# Substitutions in a nanobody against a DUF7344 domain-containing protein

The nanobody covers a mostly helical surface of a DUF7344 domain-containing protein from Natrialbaceae, where aliphatic side chains lie among histidines, arginines and a tyrosine. The target sequence may represent a single domain of the protein. All structures and effects on binding described here come from a prediction model, not from laboratory measurement.

Target sequence: MDHNDCNSDGSATEAECYFTNLEGSLSTDAILELLTHPYRRAILQYLIDASDETATIDGVTTHLVDRESRQSDDRSDRDRLEIAIIHIHLPMLSEKGIVEYDVRSREIRYRRHEGLEALLGCLRALDST

Starting nanobody (VHH) sequence: QVQLQESGGGLVQAGGSLRLSCAASGGSISTYFMAWFRQAPGKAREFAAGILSNGSFIDYEDSVKGRFTISRDNAKNTMYLQMNSLKPEDTAVYYCAALDEDYLHKYRDEDAYLYWGKGTQVTVSS

The two are predicted to dock like this:
Amino acid sequence: MDHNDCNSDGSATEAECYFTNLEGSLSTDAILELLTHPYRRAILQYLIDASDETATIDGVTTHLVDRESRQSDDRSDRDRLEIAIIHIHLPMLSEKGIVEYDVRSREIRYRRHEGLEALLGCLRALDST
Amino acid sequence: QVQLQESGGGLVQAGGSLRLSCAASGGSISTYFMAWFRQAPGKAREFAAGILSNGSFIDYEDSVKGRFTISRDNAKNTMYLQMNSLKPEDTAVYYCAALDEDYLHKYRDEDAYLYWGKGTQVTVSS
């Protein structure tokens, strides 16, 4: 059951749309696993904010480098951060169907998921001091 | 709780070869980034080689590149370091270490590693 959304004809009440959106194609445990790592949360927010839901690996890496400079004393160099993005974080997101990526073209495409985005919003509020 | 034990160290003449092994017990290494660090007398401990859990990413310190080969056998719960064309500068205690891959971006930072072996001495004579 991949998509059958609750407002196909636009007559559904707002409550029905909320319940349907919360059940998306991913299990709660899968969503939580993806959102446990701050780098995956930052990658997702960057992709969500992109106008066409696409980005480059270079753009994502730059975003995380800038975030690290402002939010922690970790001295990750860019090359090592890119290695973690390519070998750990993008594969985890792709395995759950949240992104598609191609290391040769260095393109990333976000597959929108409303339940994931709702939980990410809540976790961002917790991350702010 | 993973416990790591190195073996295969010893005395070898310059130009010779050694193969180090790192056997793990008490837990599997199959999900860890595994690395060799080395500490020469009077020097800081330094990254020498590392390998991702699935083998798809490998890195070497510049001075050993082309001479050392890291490998792993997850079924045997073991990591290896084949050291060829050894030089006196390679004389050191060699340590195996395991890193949680959530922290892969810190793979060159010894402080990020969770588990360490006790080390094995490699001595390369002129």

Residues are numbered sequentially along each chain, without an antibody numbering scheme. In the starting model, binder residues L52 and F57 of CDR2 lie against target H87, while CDR3 spreads across target H37, Y39 and the helical stretch from R80 to I88. Each variant is built from, and compared with, the incumbent, meaning the best design so far.

## Variant 1: H105→Y and R108→Y

Both substitutions fall in CDR3. Binder H105 hydrogen-bonds to target Y39 and rests against Y39 and L81, while binder R108 touches target R80, bringing like charges together.

Predicted affinity falls sharply, and the starting design remains the incumbent. The model cannot place this variant reliably on the target. Two tyrosine rings may be hard to accommodate here, but their effects cannot be separated.

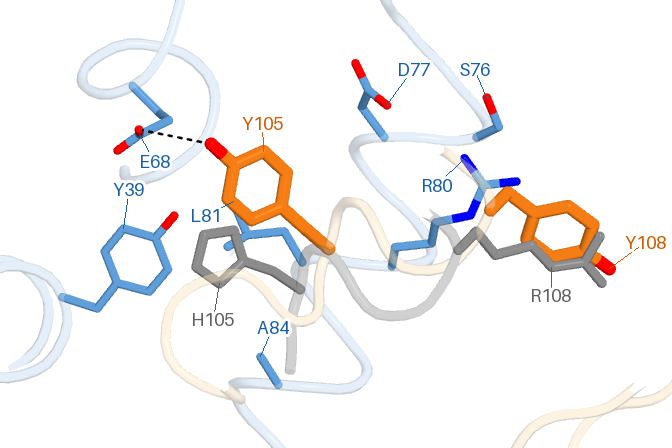
H105→Y and R108→Y near target Y39, R80 and L81, with old side chains in gray, new ones in orange and target residues in blue. These views use one predicted model apiece and draw its polar contacts as dashes; the discussion ignores those that don't recur across predictions.

## Variant 2: T31→N

Binder T31, in CDR1, has no persistent contact with the target. Exchanging it for asparagine is predicted to be harmless but brings no gain, so it is not kept. N31 also stays clear of the target, which probably explains the indifference.

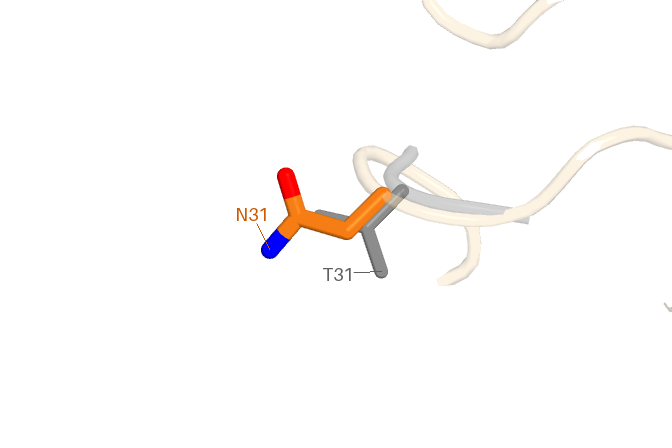
T31→N, with no target residue near enough to be drawn.

## Variant 3: E101→D and Y107→H

In CDR3, binder E101 lies against target I88, and Y107 against target R80 and I83. The substitutions shorten the acid and replace the phenol with a smaller imidazole.

The pair is predicted to destabilize the complex severely and is discarded. No dependable binding geometry emerges. Histidine may cover R80 and I83 less well than tyrosine, although either substitution could be responsible.

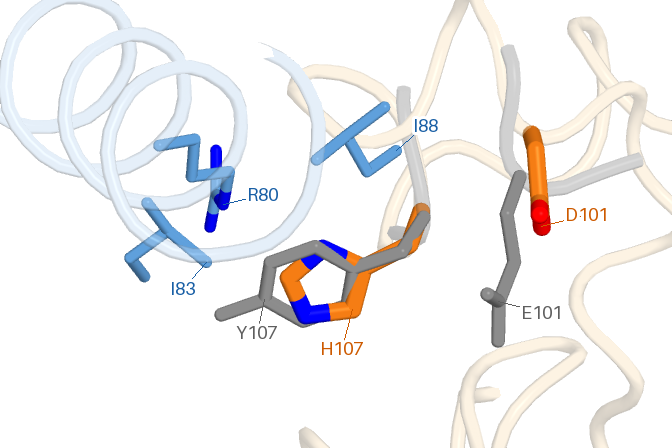
E101→D and Y107→H with target R80, I83 and I88.

## Variant 4: Y107→L

Here binder Y107 alone changes, its ring against target R80 and I83 giving way to a branched aliphatic group.

This is expected to reduce affinity greatly, and the starting design stands. The nanobody's position becomes uncertain. A tyrosine ring offers a broad face to an arginine side chain, and the starting interface may depend on that support.

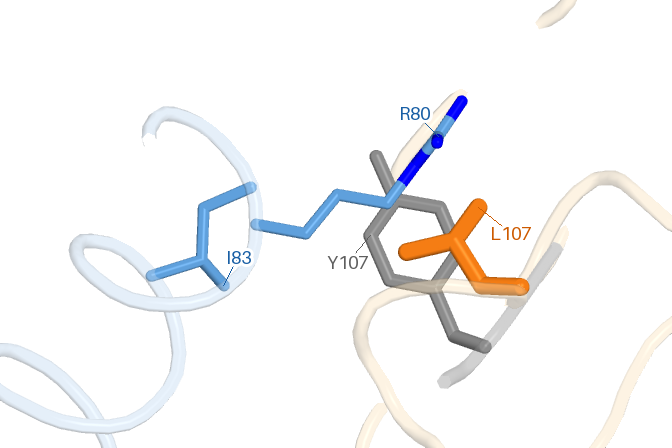
Y107→L beside target R80 and I83.

## Variant 5: E101→D and L104→F

Binder E101 touches target I88, and binder L104, also in CDR3, sits on the hydrophobic patch formed by target I83, A84 and I88.

Together the substitutions are predicted to be very harmful, and neither is kept. The model settles on no convincing complex. Phenylalanine preserves hydrophobicity but may be too large for the patch, though the accompanying change at 101 leaves the cause open.

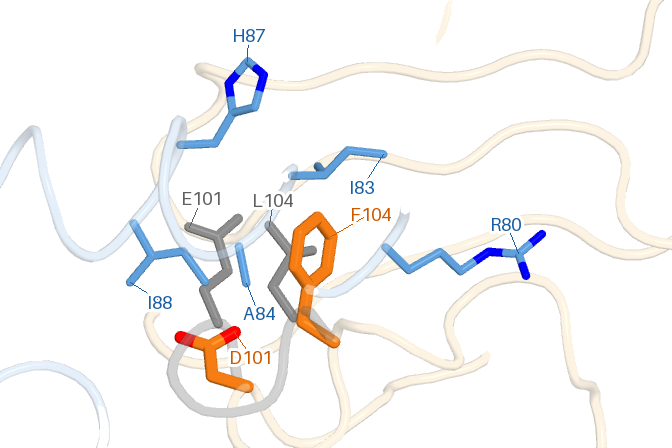
L104→F and E101→D near target I83, A84, H87 and I88.

## Variant 6: F57→T and K106→T

Binder F57, in CDR2, covers target I83 and H87. Binder K106, in CDR3, makes no lasting target contact.

Predicted affinity drops steeply, leaving the incumbent unchanged. The variant has no trustworthy docked arrangement. Loss of the phenyl ring is the more obvious suspect, since threonine offers much less nonpolar surface, but K106→T could also affect the shape of CDR3.

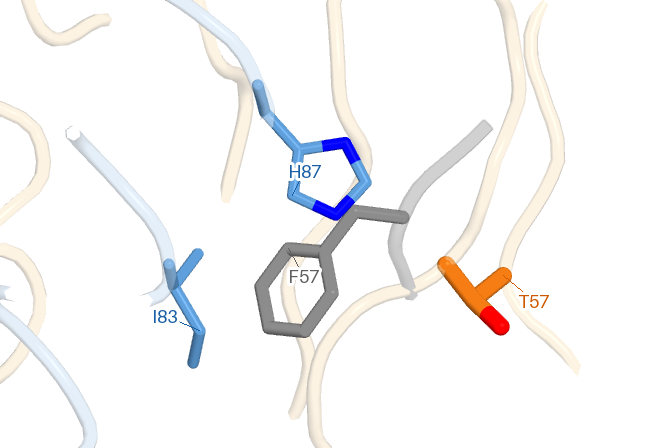
F57→T beside target I83 and H87, with the variant superimposed on the earlier design's pose.

## Variant 7: H105→D

Binder H105, which hydrogen-bonds to target Y39 and contacts Y39 and L81, becomes a small, negatively charged residue.

The substitution is expected to enhance affinity, and this variant becomes the incumbent. D105 preserves the hydrogen bond and the contacts with both residues, while the close approach of like charges between binder R108 and target R80 disappears. A compact carboxylate plausibly suits this arginine-bearing surface, and relief of the repulsion may contribute.

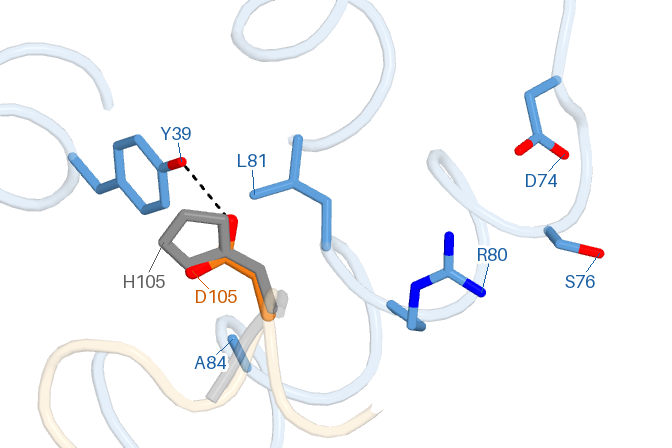
H105→D among target Y39, R80, L81 and A84.

## Variant 8: E101→M

Binder E101 rests against target I88 in the new incumbent, and methionine offers an uncharged side chain of similar length.

The change is predicted to be strongly harmful and is dropped. M101 still touches I88, but a salt bridge that the incumbent forms between binder D102 and target R40 is lost. The acid at 101 may therefore help position its neighbor or complement the nearby positive charge, which a more hydrophobic side chain cannot replace.

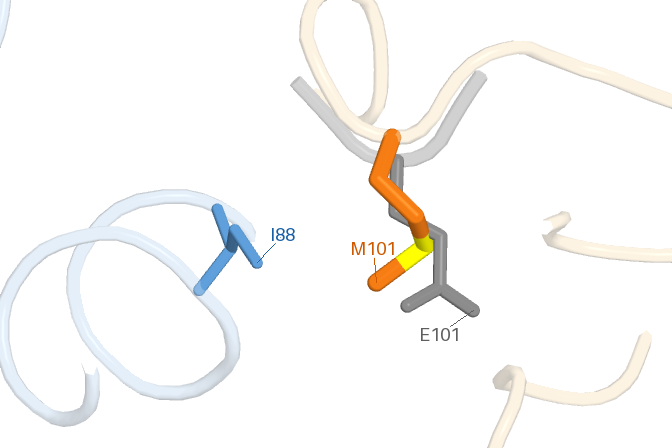
E101→M next to target I88.

## Variant 9: Y107→L with D105 present

Leucine now replaces binder Y107 in the design carrying D105, where the tyrosine lies against target R80.

Predicted affinity falls, though less drastically than in variant 4, and tyrosine stays. L107 only grazes R80, and binder R108 again comes close to that like-charged residue. Both the thinner contact and the renewed repulsion could account for the decline.

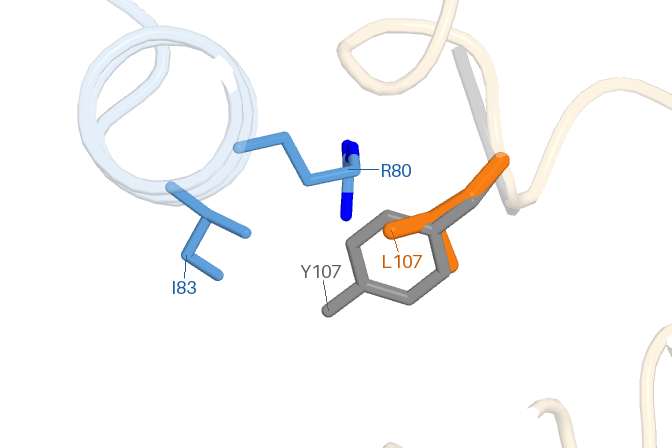
Y107→L in the D105 background, with target R80 and I83.

## Variant 10: L52→Y

Binder L52, in CDR2, contacts target H87. Tyrosine introduces a larger, aromatic side chain with a polar tip.

The model predicts marked destabilization of the complex, so L52 is retained. It finds no reliable orientation for the nanobody. Although tyrosine can stack with histidine, the space beside H87 may be too tight for it.

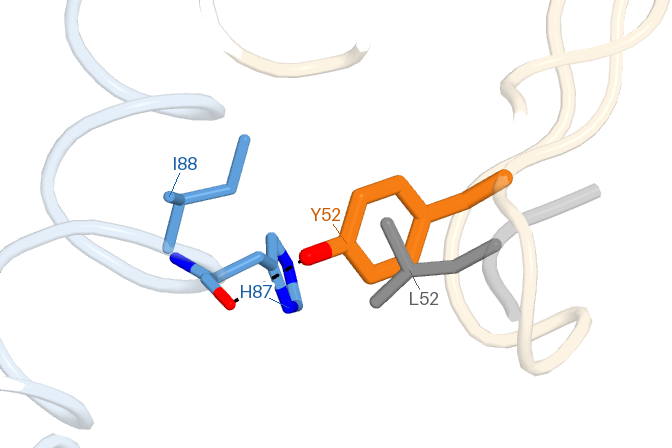
L52→Y near target H87 and I88.

## Variant 11: D105→Y

Binder D105 hydrogen-bonds to target Y39 and nestles against Y39 and L81. Tyrosine, paired with another substitution in variant 1, now enters alone.

It is expected to reduce affinity substantially, and the incumbent holds. The binding mode is again unresolved. Since both histidine and aspartate fit here, excess bulk is a likely cause, compounded by loss of the negative charge.

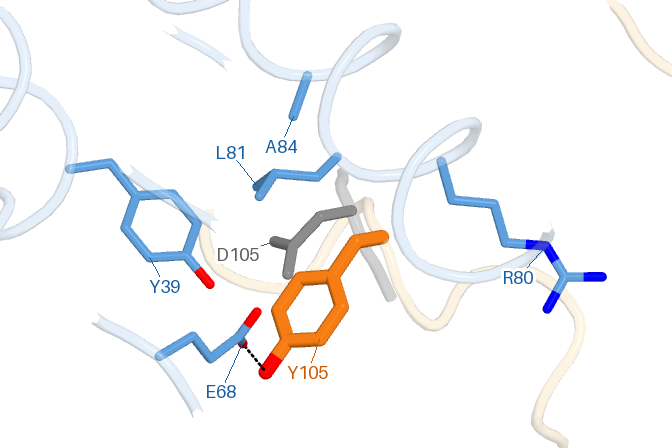
D105→Y with target Y39, R80, L81 and A84.

## Variant 12: D102→E

Binder D102, in CDR3, touches target H37, hydrogen-bonds to it through the backbone, and forms a salt bridge with target R40. Glutamate adds one methylene group.

The substitution is predicted to be helpful, and the new incumbent carries E102 and D105. E102 keeps the same interactions, while binder K106 comes near target R70, a like-charge pairing that should not help. The contacts alone do not explain the gain, although the longer side chain may reach R40 with less strain.

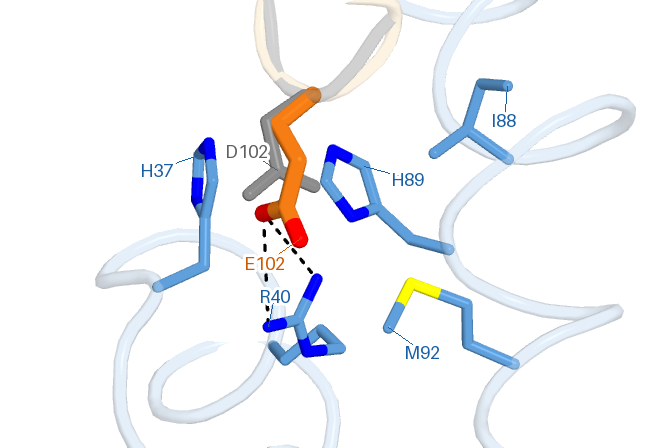
D102→E near target H37, R40, I88, H89 and M92.

## Variant 13: L104→Y

Binder L104 occupies the patch made by target I83, A84 and I88, and is replaced by tyrosine with no other change.

Predicted affinity falls a long way, and leucine is kept. No well-defined complex is obtained. Together with the phenylalanine in variant 5, this suggests that the patch accepts an aliphatic side chain more readily than an aromatic ring.

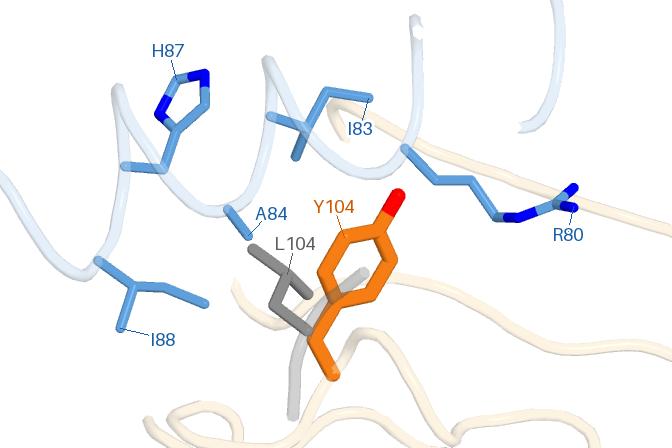
L104→Y with target I83, A84, H87 and I88.

## Variant 14: Y107→L with E102 and D105 present

Binder Y107 still lies against target R80 in the incumbent, which now carries both acidic substitutions.

Here leucine is predicted to be essentially harmless, but without a gain it is not adopted. L107 maintains contact with R80, although binder R108 again approaches that arginine's charge. The same substitution has thus gone from very costly to neutral across different backgrounds, perhaps because firmer anchoring elsewhere in CDR3 lessens dependence on the tyrosine.

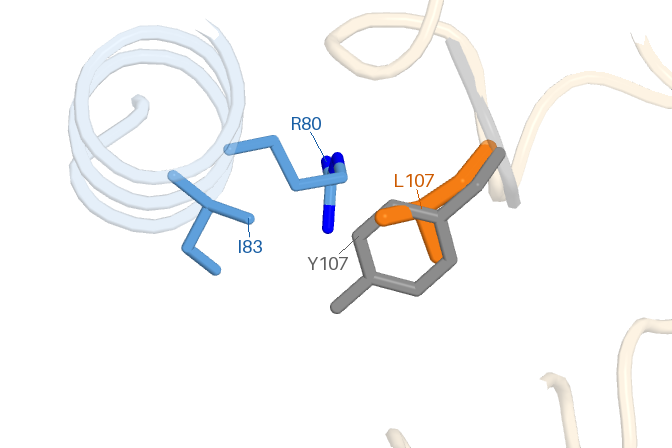
Y107→L in the E102 and D105 background, with target R80 and I83.

## Variant 15: L52→V and D105→Y

Binder L52 touches target H87. Binder D105 retains its interactions with target Y39 and L81 and, in this incumbent, also forms a salt bridge with target R70.

The combination is predicted to destabilize the complex heavily and is rejected. The model cannot dock it with any certainty. Tyrosine at 105 cannot form the salt bridge and was already damaging alone in variant 11, so little can be concluded about valine at 52.

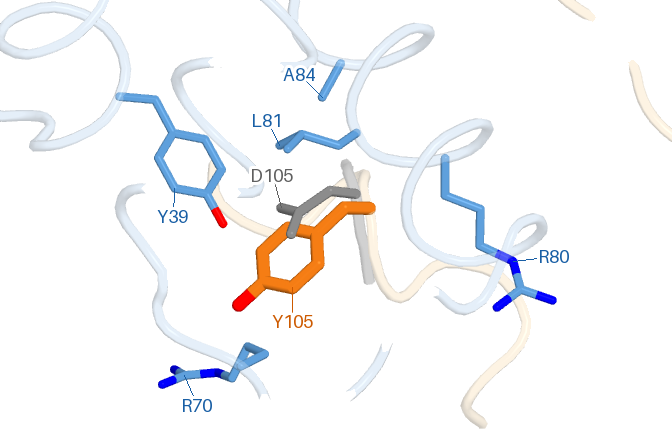
D105→Y near target Y39, R70, R80 and L81.

## Variant 16: E101→D and Y103→E

Binder E101 contacts target I88, while binder Y103, also in CDR3, only brushes target H37. The pair shortens one acidic side chain and introduces another.

Predicted affinity rises, and both substitutions pass into the new incumbent. D101 still meets I88, E103 remains marginal to H37, and binder L52 gains a contact with I88. A closer fit around I88 or the added negative charge may be responsible, but neither substitution can be credited individually. E101→D is evidently tolerable in this context, so the losses in variants 3 and 5 may stem from its partners or the earlier background.

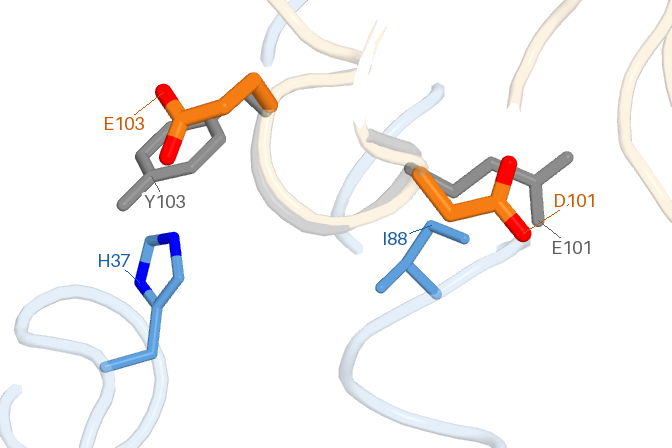
E101→D and Y103→E with target H37 and I88.

## Variant 17: E102→D and E103→D

Binder E102 engages target H37 through side-chain contact and a backbone hydrogen bond, and pairs with target R40. Binder E103 lightly touches H37. Both are shortened without changing their charge.

This is expected to reduce affinity, and both glutamates stay. D102 preserves the interactions with H37 and R40, whereas D103 has no consistent target contact. The result agrees with the preference for glutamate at 102 in variant 12, though the change at 103 may share the cost.

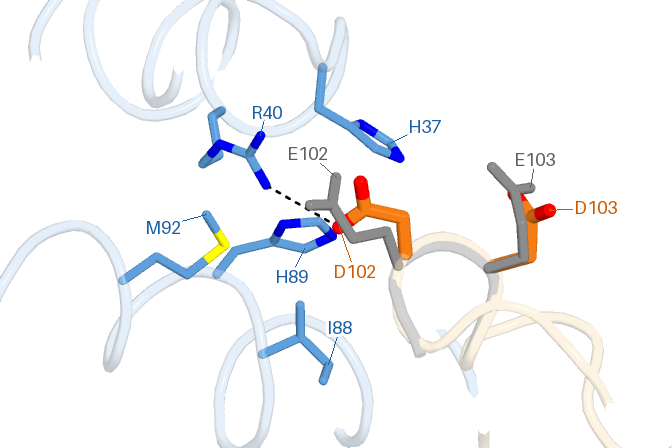
E102→D and E103→D near target H37, R40, I88 and H89.

## The resulting design and what the target favors

The best design overall is variant 16, which carries E101→D, D102→E, Y103→E and H105→D. Its interface is modelled with confidence, and its predicted affinity is far above that of the starting nanobody.

Final nanobody sequence: QVQLQESGGGLVQAGGSLRLSCAASGGSISTYFMAWFRQAPGKAREFAAGILSNGSFIDYEDSVKGRFTISRDNAKNTMYLQMNSLKPEDTAVYYCAALDDEELDKYRDEDAYLYWGKGTQVTVSS

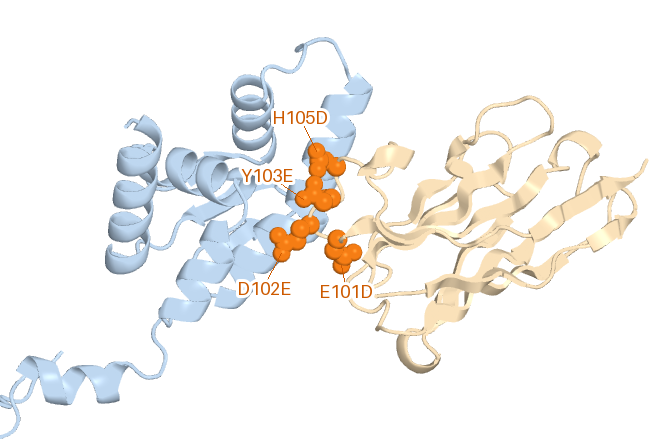
The final complex, with the target in pale blue, the binder in pale orange and side chains that differ from the start as orange spheres.

The predictions favor an acidic CDR3 beside a closely fitted hydrophobic contact. Binder position 102 prefers glutamate, which pairs with target R40 while its backbone hydrogen-bonds to H37. Position 105 prefers aspartate, which hydrogen-bonds to target Y39, touches L81 and pairs with R70. An acid also suits position 101 beside target I88, although the benefit of D101 is seen only together with E103.

On the target's helical patch, the models favor leucine at binder position 104 against I83, A84 and I88, and leucine at 52 against H87 and I88. Binder F57 covers I83 and H87, and binder S56 hydrogen-bonds to H87, though neither is varied alone. Binder Y107 and R108 lie against target R80, with tyrosine the safer choice at 107 because leucine matches it only in an already improved background.

The predictions argue against tyrosine at binder positions 52, 104 and 105, against methionine in place of the acid at 101, and against shortening both glutamates at 102 and 103. Side-chain length appears to matter along with charge, and extra bulk brings no predicted benefit wherever it is tried in the hydrophobic contacts.